# Designing a nanobody against RacP

The target is RacP, a protein from Streptomyces; the sequence used here may represent just one of its domains.

Target sequence: MARRAGLPAHVHGEAVRKALQEARPAGLSLKQLCQATKRSPSQVWTGLRFLRKVAVKEGLPPVTYNRQDGFQLSENSEVWIAYERAIFETELHRITNVITGIVAPHAKKAPQDEWVRLVLDQLGGVKATLEVLSRMER

The site runs from a helical stretch (R17, K18, A19, Q21, E22, A23) through a loop (R24, P25, A26, L28) to another helical stretch (Q32, Q35, A36). The binder is a nanobody, whose three variable loops, CDR1 to CDR3, sit on a supporting framework.

Starting nanobody: EVQLVESGGGLVQPGGSLRLSCVGSGRTISGYSMGWYRQAPGQEPEFLARIMVSGSTFYADSVKGRFTISRDLAKSTVYLQMDYLKPEDTAVYYCNANNAVTYSSAWGQGTQVTVSS

A model of the two together, with the target as the first chain:
Amino acid sequence: MARRAGLPAHVHGEAVRKALQEARPAGLSLKQLCQATKRSPSQVWTGLRFLRKVAVKEGLPPVTYNRQDGFQLSENSEVWIAYERAIFETELHRITNVITGIVAPHAKKAPQDEWVRLVLDQLGGVKATLEVLSRMER
Amino acid sequence: EVQLVESGGGLVQPGGSLRLSCVGSGRTISGYSMGWYRQAPGQEPEFLARIMVSGSTFYADSVKGRFTISRDLAKSTVYLQMDYLKPEDTAVYYCNANNAVTYSSAWGQGTQVTVSS
Repeated sequence: MARRAGLPAHVHGEAVRKALQEARPAGLSLKQLCQATKRSPSQVWTGLRFLRKVAVKEGLPPVTYNRQDGFQLSENSEVWIAYERAIFETELHRITNVITGIVAPHAKKAPQDEWVRLVLDQLGGVKATLEVLSRMER
Repeated sequence: EVQLVESGGGLVQPGGSLRLSCVGSGRTISGYSMGWYRQAPGQEPEFLARIMVSGSTFYADSVKGRFTISRDLAKSTVYLQMDYLKPEDTAVYYCNANNAVTYSSAWGQGTQVTVSS
């Protein structure tokens, strides 16, 4: 397949990073990022994914998100911790749904199944860890 | 570093208008994203409006339709036109400048706006 011309992901990433830096301390919604960078939503998401991919390598702070403030490039660790906890809470809900909605019904039908016993043991541990991380006091 | 001085604040009746100015000195504002914030006593600062380096403008929902940010690059000045003012708009208004290339940020000393009957 022939390569097609287009802007590399790092070009979209730099545009998004600059817009977020310009907006500080405020954040920008996806719509506002599109407006600020003169890019489509797809191009903005390409930029955001690129920034996440290179954050550690490039020494960048994380780009955080919440519904009220949008995307932010914050230097405040309290903002980072709040975002991280929100992610852990989401993952806790996801793993809990797998346990209660899939594994538990399986276990009820096949209580001696070695696979079910392993999964409950391992996912119970993951759930307990996420409970601590999502709810631990600062 | 750019230095910012706000002016144009004062006492105005509800429903009235004011135009705030923020003059940048030391450096031109052309490379800076310029913003306006306000702070009432005992409250956290509130974002109002921003004009990006590109000229794109953004407003907080609380002031959209009543406030207009603009700039004159030749005069190194950013403006906030405030219409249909309400007592709730009473605060100290601050100008902000951000440079995304140098990561520098600057704030003015503020100008008081009082809306009272």

Residues are numbered sequentially along each chain, not by an antibody convention. Every structure and outcome here comes from computation, not from measured binding. Each mutant is built on the baseline, the best design so far, and compared with it.

## Around the target's E22

Q: What does the edit N98A do in the binder's CDR3?

A: The mutant comes out far behind in the prediction. The binder's N98 packs against the target's E22 and hydrogen-bonds to the backbone of E22 and R24. Alanine has no amide to make those bonds, a plausible reason why the model cannot place this mutant reliably.

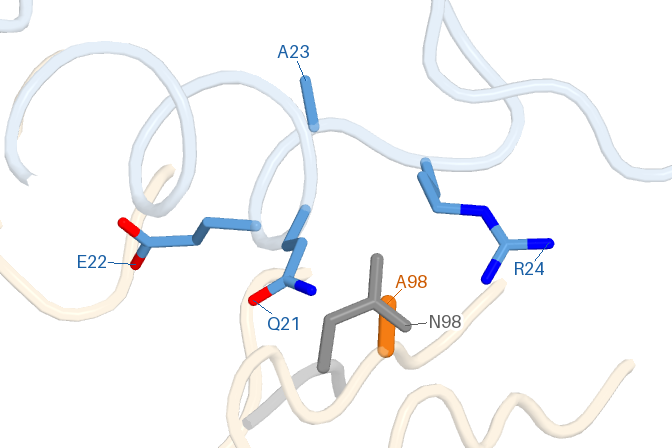
N98A beside the target's Q21, E22, A23 and R24, with the old side chain in gray, the new one in orange and target residues in blue. Only one of the repeated predictions is pictured each time, with dashes for its possible hydrogen bonds; only those that persist from model to model count as bonds in the text.

Q: What about S33R, in CDR1?

A: It ranks far lower. The binder's S33 lies against the target's E22 and hydrogen-bonds to its backbone. Arginine might seem a natural partner for glutamate, yet no dependable complex emerges. Its long side chain probably needs more room than serine leaves.

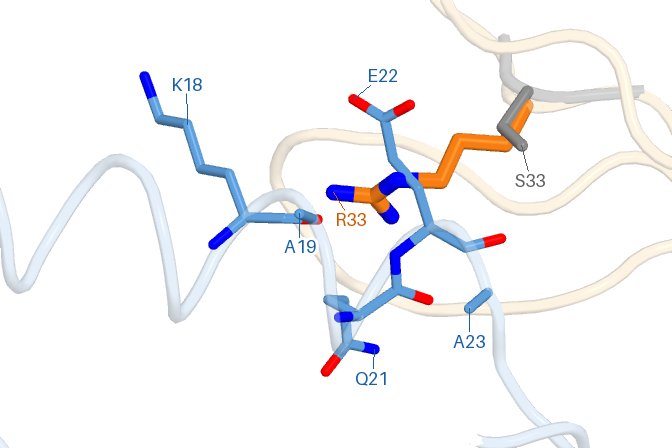
S33R laid onto the baseline pose, with the target's K18, A19, Q21, E22 and A23.

Q: And if S33R comes together with S56R, in CDR2?

A: The modelled interface deteriorates sharply. The binder's S56 only grazes the target's Q35, and with both arginines present the binding geometry is uncertain. S33R does comparable damage alone, so we learn little about position 56.

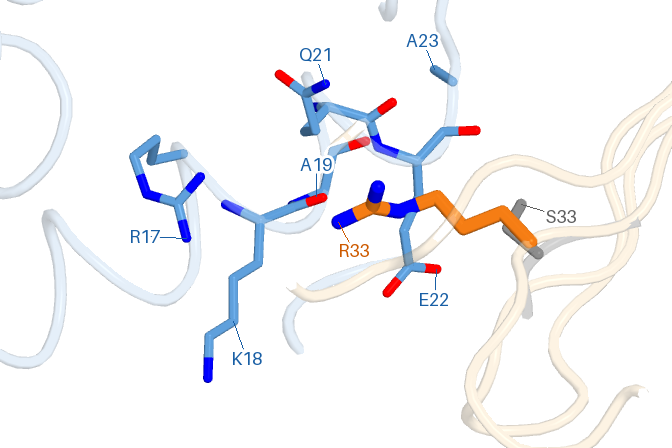
S33R overlaid on the baseline pose, near the target's R17, K18, A19 and Q21 to A23.

Q: How does R50G fare, at the start of CDR2?

A: By the model, it is far less likely to bind. The binder's R50 packs on the target's E22 and A23 and hydrogen-bonds to the backbone of E22 and R24. Arginine is well suited to reaching backbone carbonyls exposed at the end of a helix. Glycine offers neither reach nor side-chain donors, which may be why no clear pose forms.

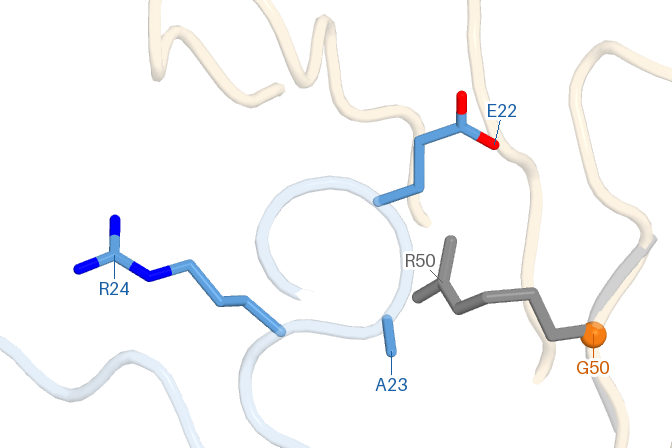
R50G superimposed on the baseline pose, beside the target's E22, A23 and R24.

## CDR2 and its neighbors

Q: Suppose we combine S56E with N98A?

A: This mutant underperforms badly in silico, with no settled placement. It adds a negative charge near the target's Q35 and removes the amide that bonds to the backbone of E22 and R24. Since N98A suffices for a large drop, the glutamate's own effect stays unknown.

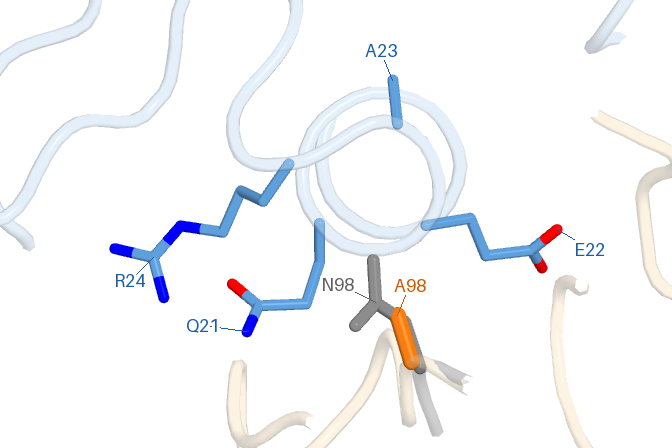
N98A on the baseline pose, with the target's Q21 to R24.

Q: What happens with S56P and F58L, both in CDR2?

A: The pair ranks lower. The binder's F58 rests its ring on the target's Q32, Q35 and A36. Leucine is still hydrophobic but lacks that flat face, while proline constrains the loop near Q35. The modelled arrangement is unreliable, and either edit could be responsible.

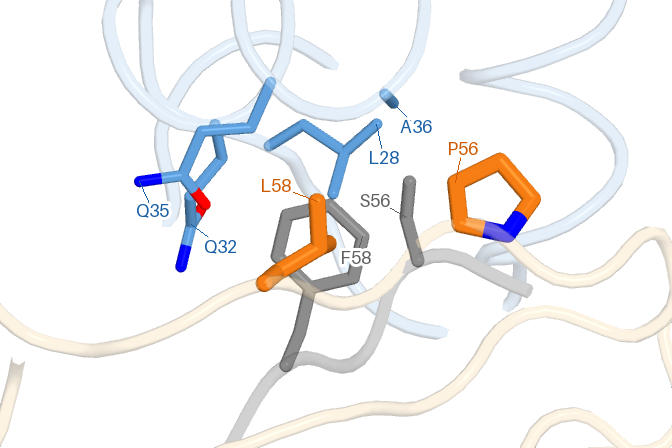
F58L and S56P, with the target's L28, Q32, Q35 and A36.

Q: Back in CDR3, what follows from N98Y?

A: The prediction puts it far behind, without a trustworthy pose. Tyrosine can hydrogen-bond, but its hydroxyl sits beyond a bulky ring. It probably cannot meet the backbone of the target's E22 and R24 as asparagine's short amide does.

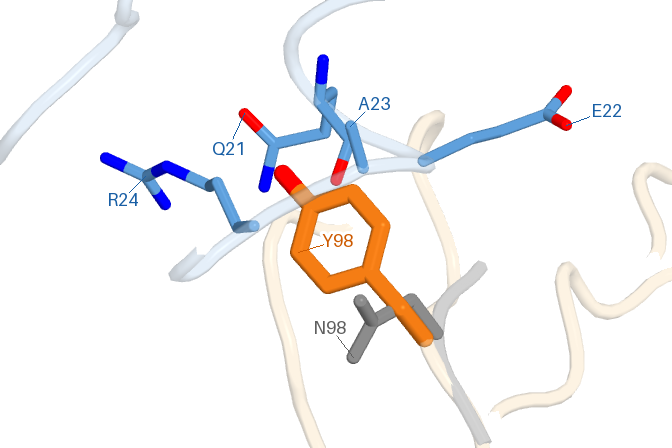
N98Y laid onto the baseline pose, next to the target's Q21 to R24.

Q: How do S33G and N98I do together?

A: They rank far lower, and the model finds no convincing complex. Both positions lose side chains that hydrogen-bond to the target's E22 backbone. Isoleucine's nonpolar branch fits the pattern of poor replacements for N98, but this pair cannot tell us what glycine contributes.

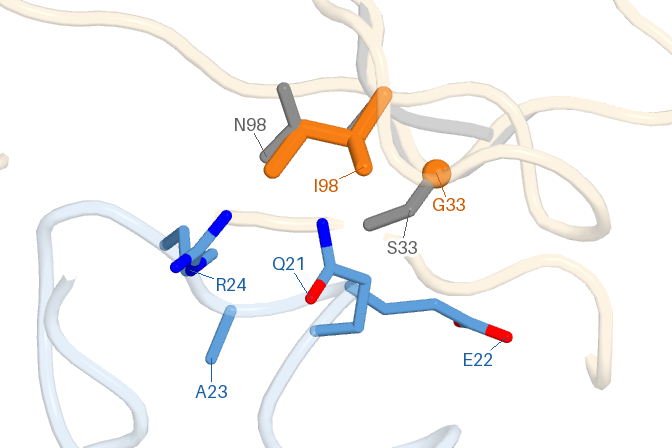
N98I and S33G on the baseline pose, with the target's Q21 to R24.

Q: What does M52R bring to CDR2?

A: It makes binding far less likely, by the model. The binder's M52 packs against the target's E22 and L28, whereas the mutant has no well-defined placement. Arginine could in principle pair with E22, but tucking a larger, charged group beside leucine is probably costly.

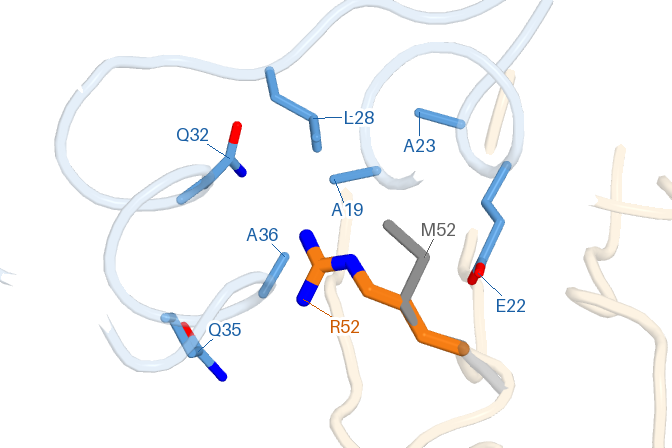
M52R overlaid on the baseline pose, among the target's A19, E22, A23, L28, Q32, Q35 and A36.

## Within and between the loops

Q: What comes of M34V, in CDR1?

A: This mutant comes out ahead in the prediction and becomes the baseline. Neither methionine nor valine keeps steady contact with the target, so the contacts do not explain the gain. This position usually points into a nanobody's core, and valine might alter how the loop is supported. V34 is carried forward.

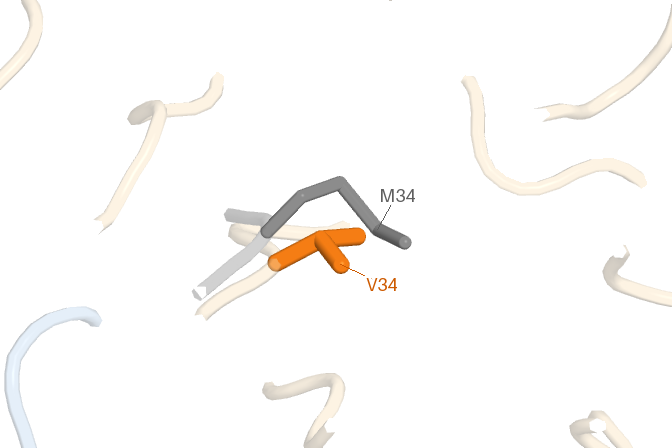
M34V, with no target residue close enough to be drawn.

Q: On that baseline, what about F58H with V101D, in CDR2 and CDR3?

A: The modelled interface deteriorates greatly, leaving the pose in doubt. Histidine offers the target's Q32, Q35 and A36 a smaller, more polar ring. The binder's V101 only brushes the target's K18, and aspartate shows no reliable pairing with that lysine. We cannot divide the loss between the edits.

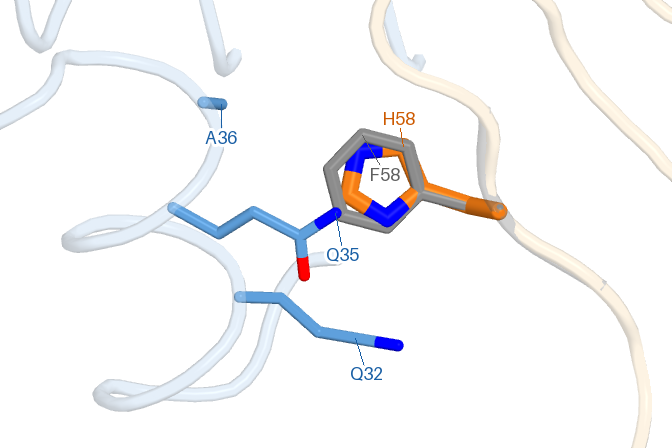
F58H placed on the baseline pose, facing the target's Q32, Q35 and A36.

Q: How does R50H fare alongside Y103R, in CDR3?

A: The pair underperforms heavily in silico and yields no dependable geometry. Histidine lacks arginine's reach toward the target's backbone. The binder's Y103 hydrogen-bonds to the target's R17 and packs on Q21, so arginine there could bring like charges together. Both are plausible causes, and neither is isolated.

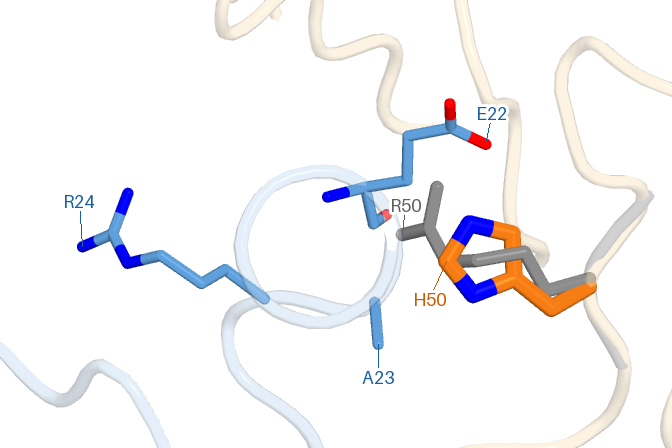
R50H on the baseline pose, near the target's E22, A23 and R24.

## From the target's E22 to A36

Q: What does F58V do by itself?

A: It ranks lower. Valine packs on the target's L28 and Q32 but gives up the ring's contacts with Q35 and A36. Elsewhere, the binder's M52 gains packing on A36, while its Y37 and S56 gain hydrogen bonds to the backbone of A23 and Q35, respectively. These apparently do not compensate, suggesting that a broad ring suits this helix surface.

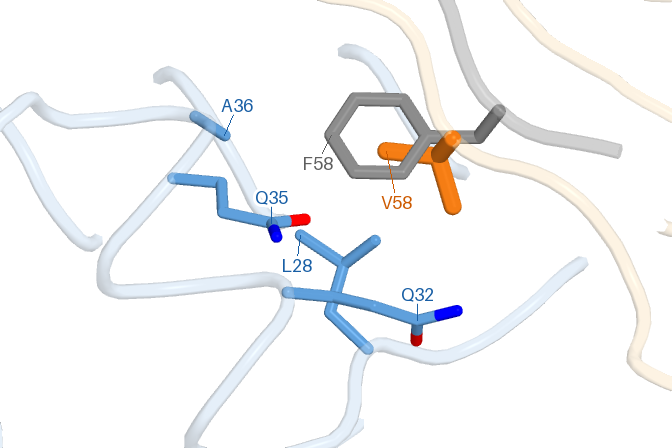
F58V with the target's L28, Q32, Q35 and A36.

Q: And M52F?

A: It falls far behind in the prediction, with no secure pose. Phenylalanine keeps methionine's hydrophobic character but is wider and more rigid. Together with M52R, this suggests that the space by the target's E22 and L28 favors a slender, uncharged side chain.

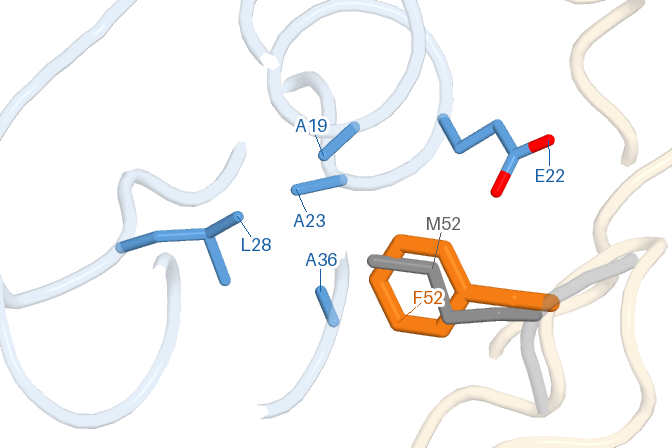
M52F among the target's A19, E22, A23, L28 and A36.

Q: What is the result of R50N?

A: The model rates it far less likely to bind and cannot position it with confidence. Asparagine can donate hydrogen bonds, but it is short and neutral. Reaching the target's backbone around E22 to R24 seems to take arginine's length, its charge or both.

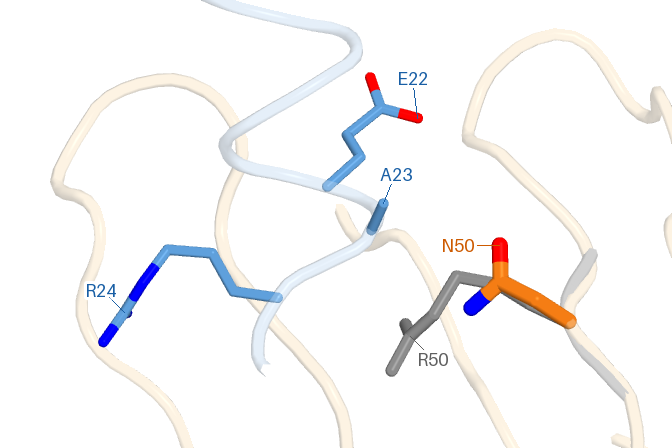
R50N laid onto the baseline pose, beside the target's E22, A23 and R24.

Q: What if S33V is paired with F58S?

A: The mutant ranks far lower, and its placement is unresolved. Valine puts a branched, nonpolar group against the target's E22, while serine removes most of the surface covering Q32, Q35 and A36. Crowding at one spot and a gap at the other are both possible.

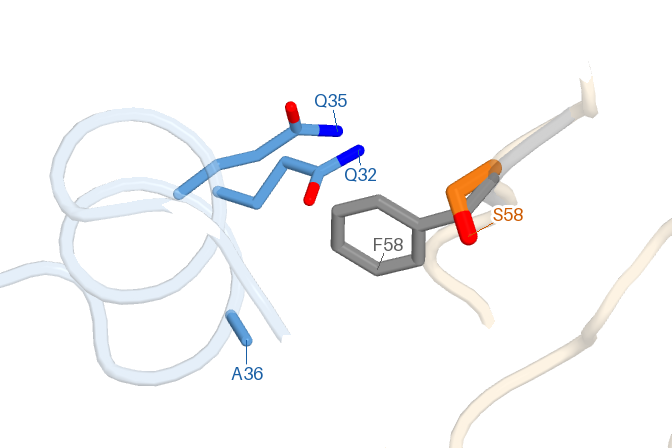
F58S superimposed on the baseline pose, with the target's Q32, Q35 and A36.

Q: How about S33G with S56I?

A: This mutant outperforms the baseline in silico, and both edits are kept. Glycine gives up serine's hydrogen bond and only skims the target's E22, while isoleucine lightly touches Q35 and A36.

Their neighbors rearrange. The binder's R50 gains a hydrogen bond to the target's A23 backbone and stops packing on E22. Its M52 trades L28 for A19, its F58 picks up L28, and its N98 loses the bond to E22's backbone. Extra room at position 33 may let the surfaces settle differently, but neither edit is tested alone, so they share the credit.

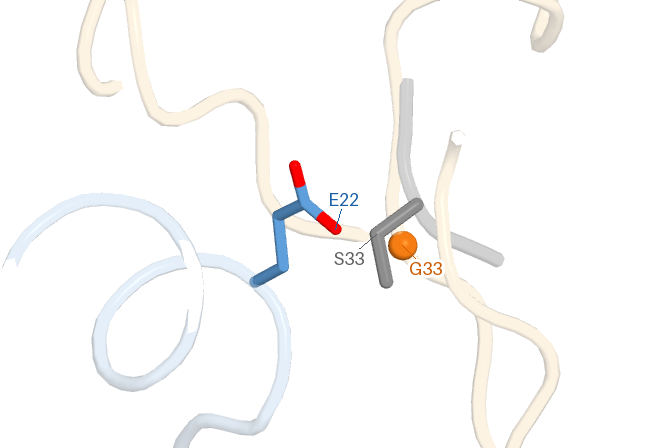
S33G beside the target's E22.

## The whole interface

The best design carries S33G, M34V and S56I. It ranks far above the start in the prediction, and its modelled interface is moderately confident.

Final nanobody: EVQLVESGGGLVQPGGSLRLSCVGSGRTISGYGVGWYRQAPGQEPEFLARIMVSGITFYADSVKGRFTISRDLAKSTVYLQMDYLKPEDTAVYYCNANNAVTYSSAWGQGTQVTVSS

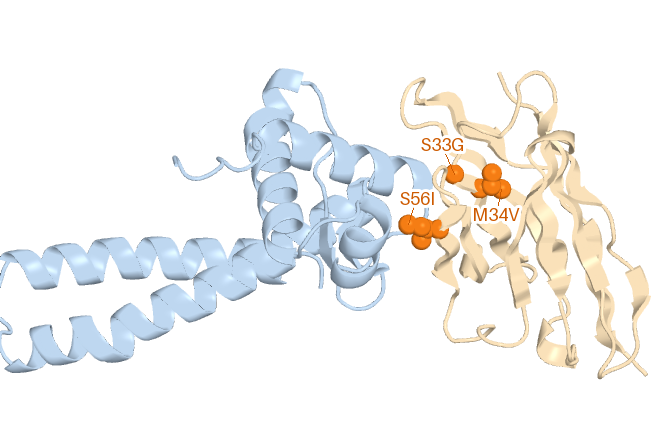
The final complex, with the target in pale blue, the binder in pale orange and side chains that differ from the start as orange spheres.

What does RacP want from a binder? The predictions favor side chains that hydrogen-bond to its backbone where the helix gives way to the loop: the binder's long R50 reaches A23, and its compact N98 meets R24. They also favor flexible, nonpolar M52 against the target's A19 and E22, and aromatic F58 across L28, Q32, Q35 and A36.

Other binder residues complete the modelled interface, though none is tested alone. V53 holds the target's E22, while A100 and Y103 hydrogen-bond to R17 and pack on Q21. The framework aromatics Y37, F47 and W107 cover P25 and A26.

The predictions also favor valine at binder position 34 and a small residue at 33, with glycine doing well alongside I56. They argue against shortening R50, replacing N98's amide, enlarging M52, shrinking F58, or putting arginine at 33 or 52 simply because the target's E22 is nearby.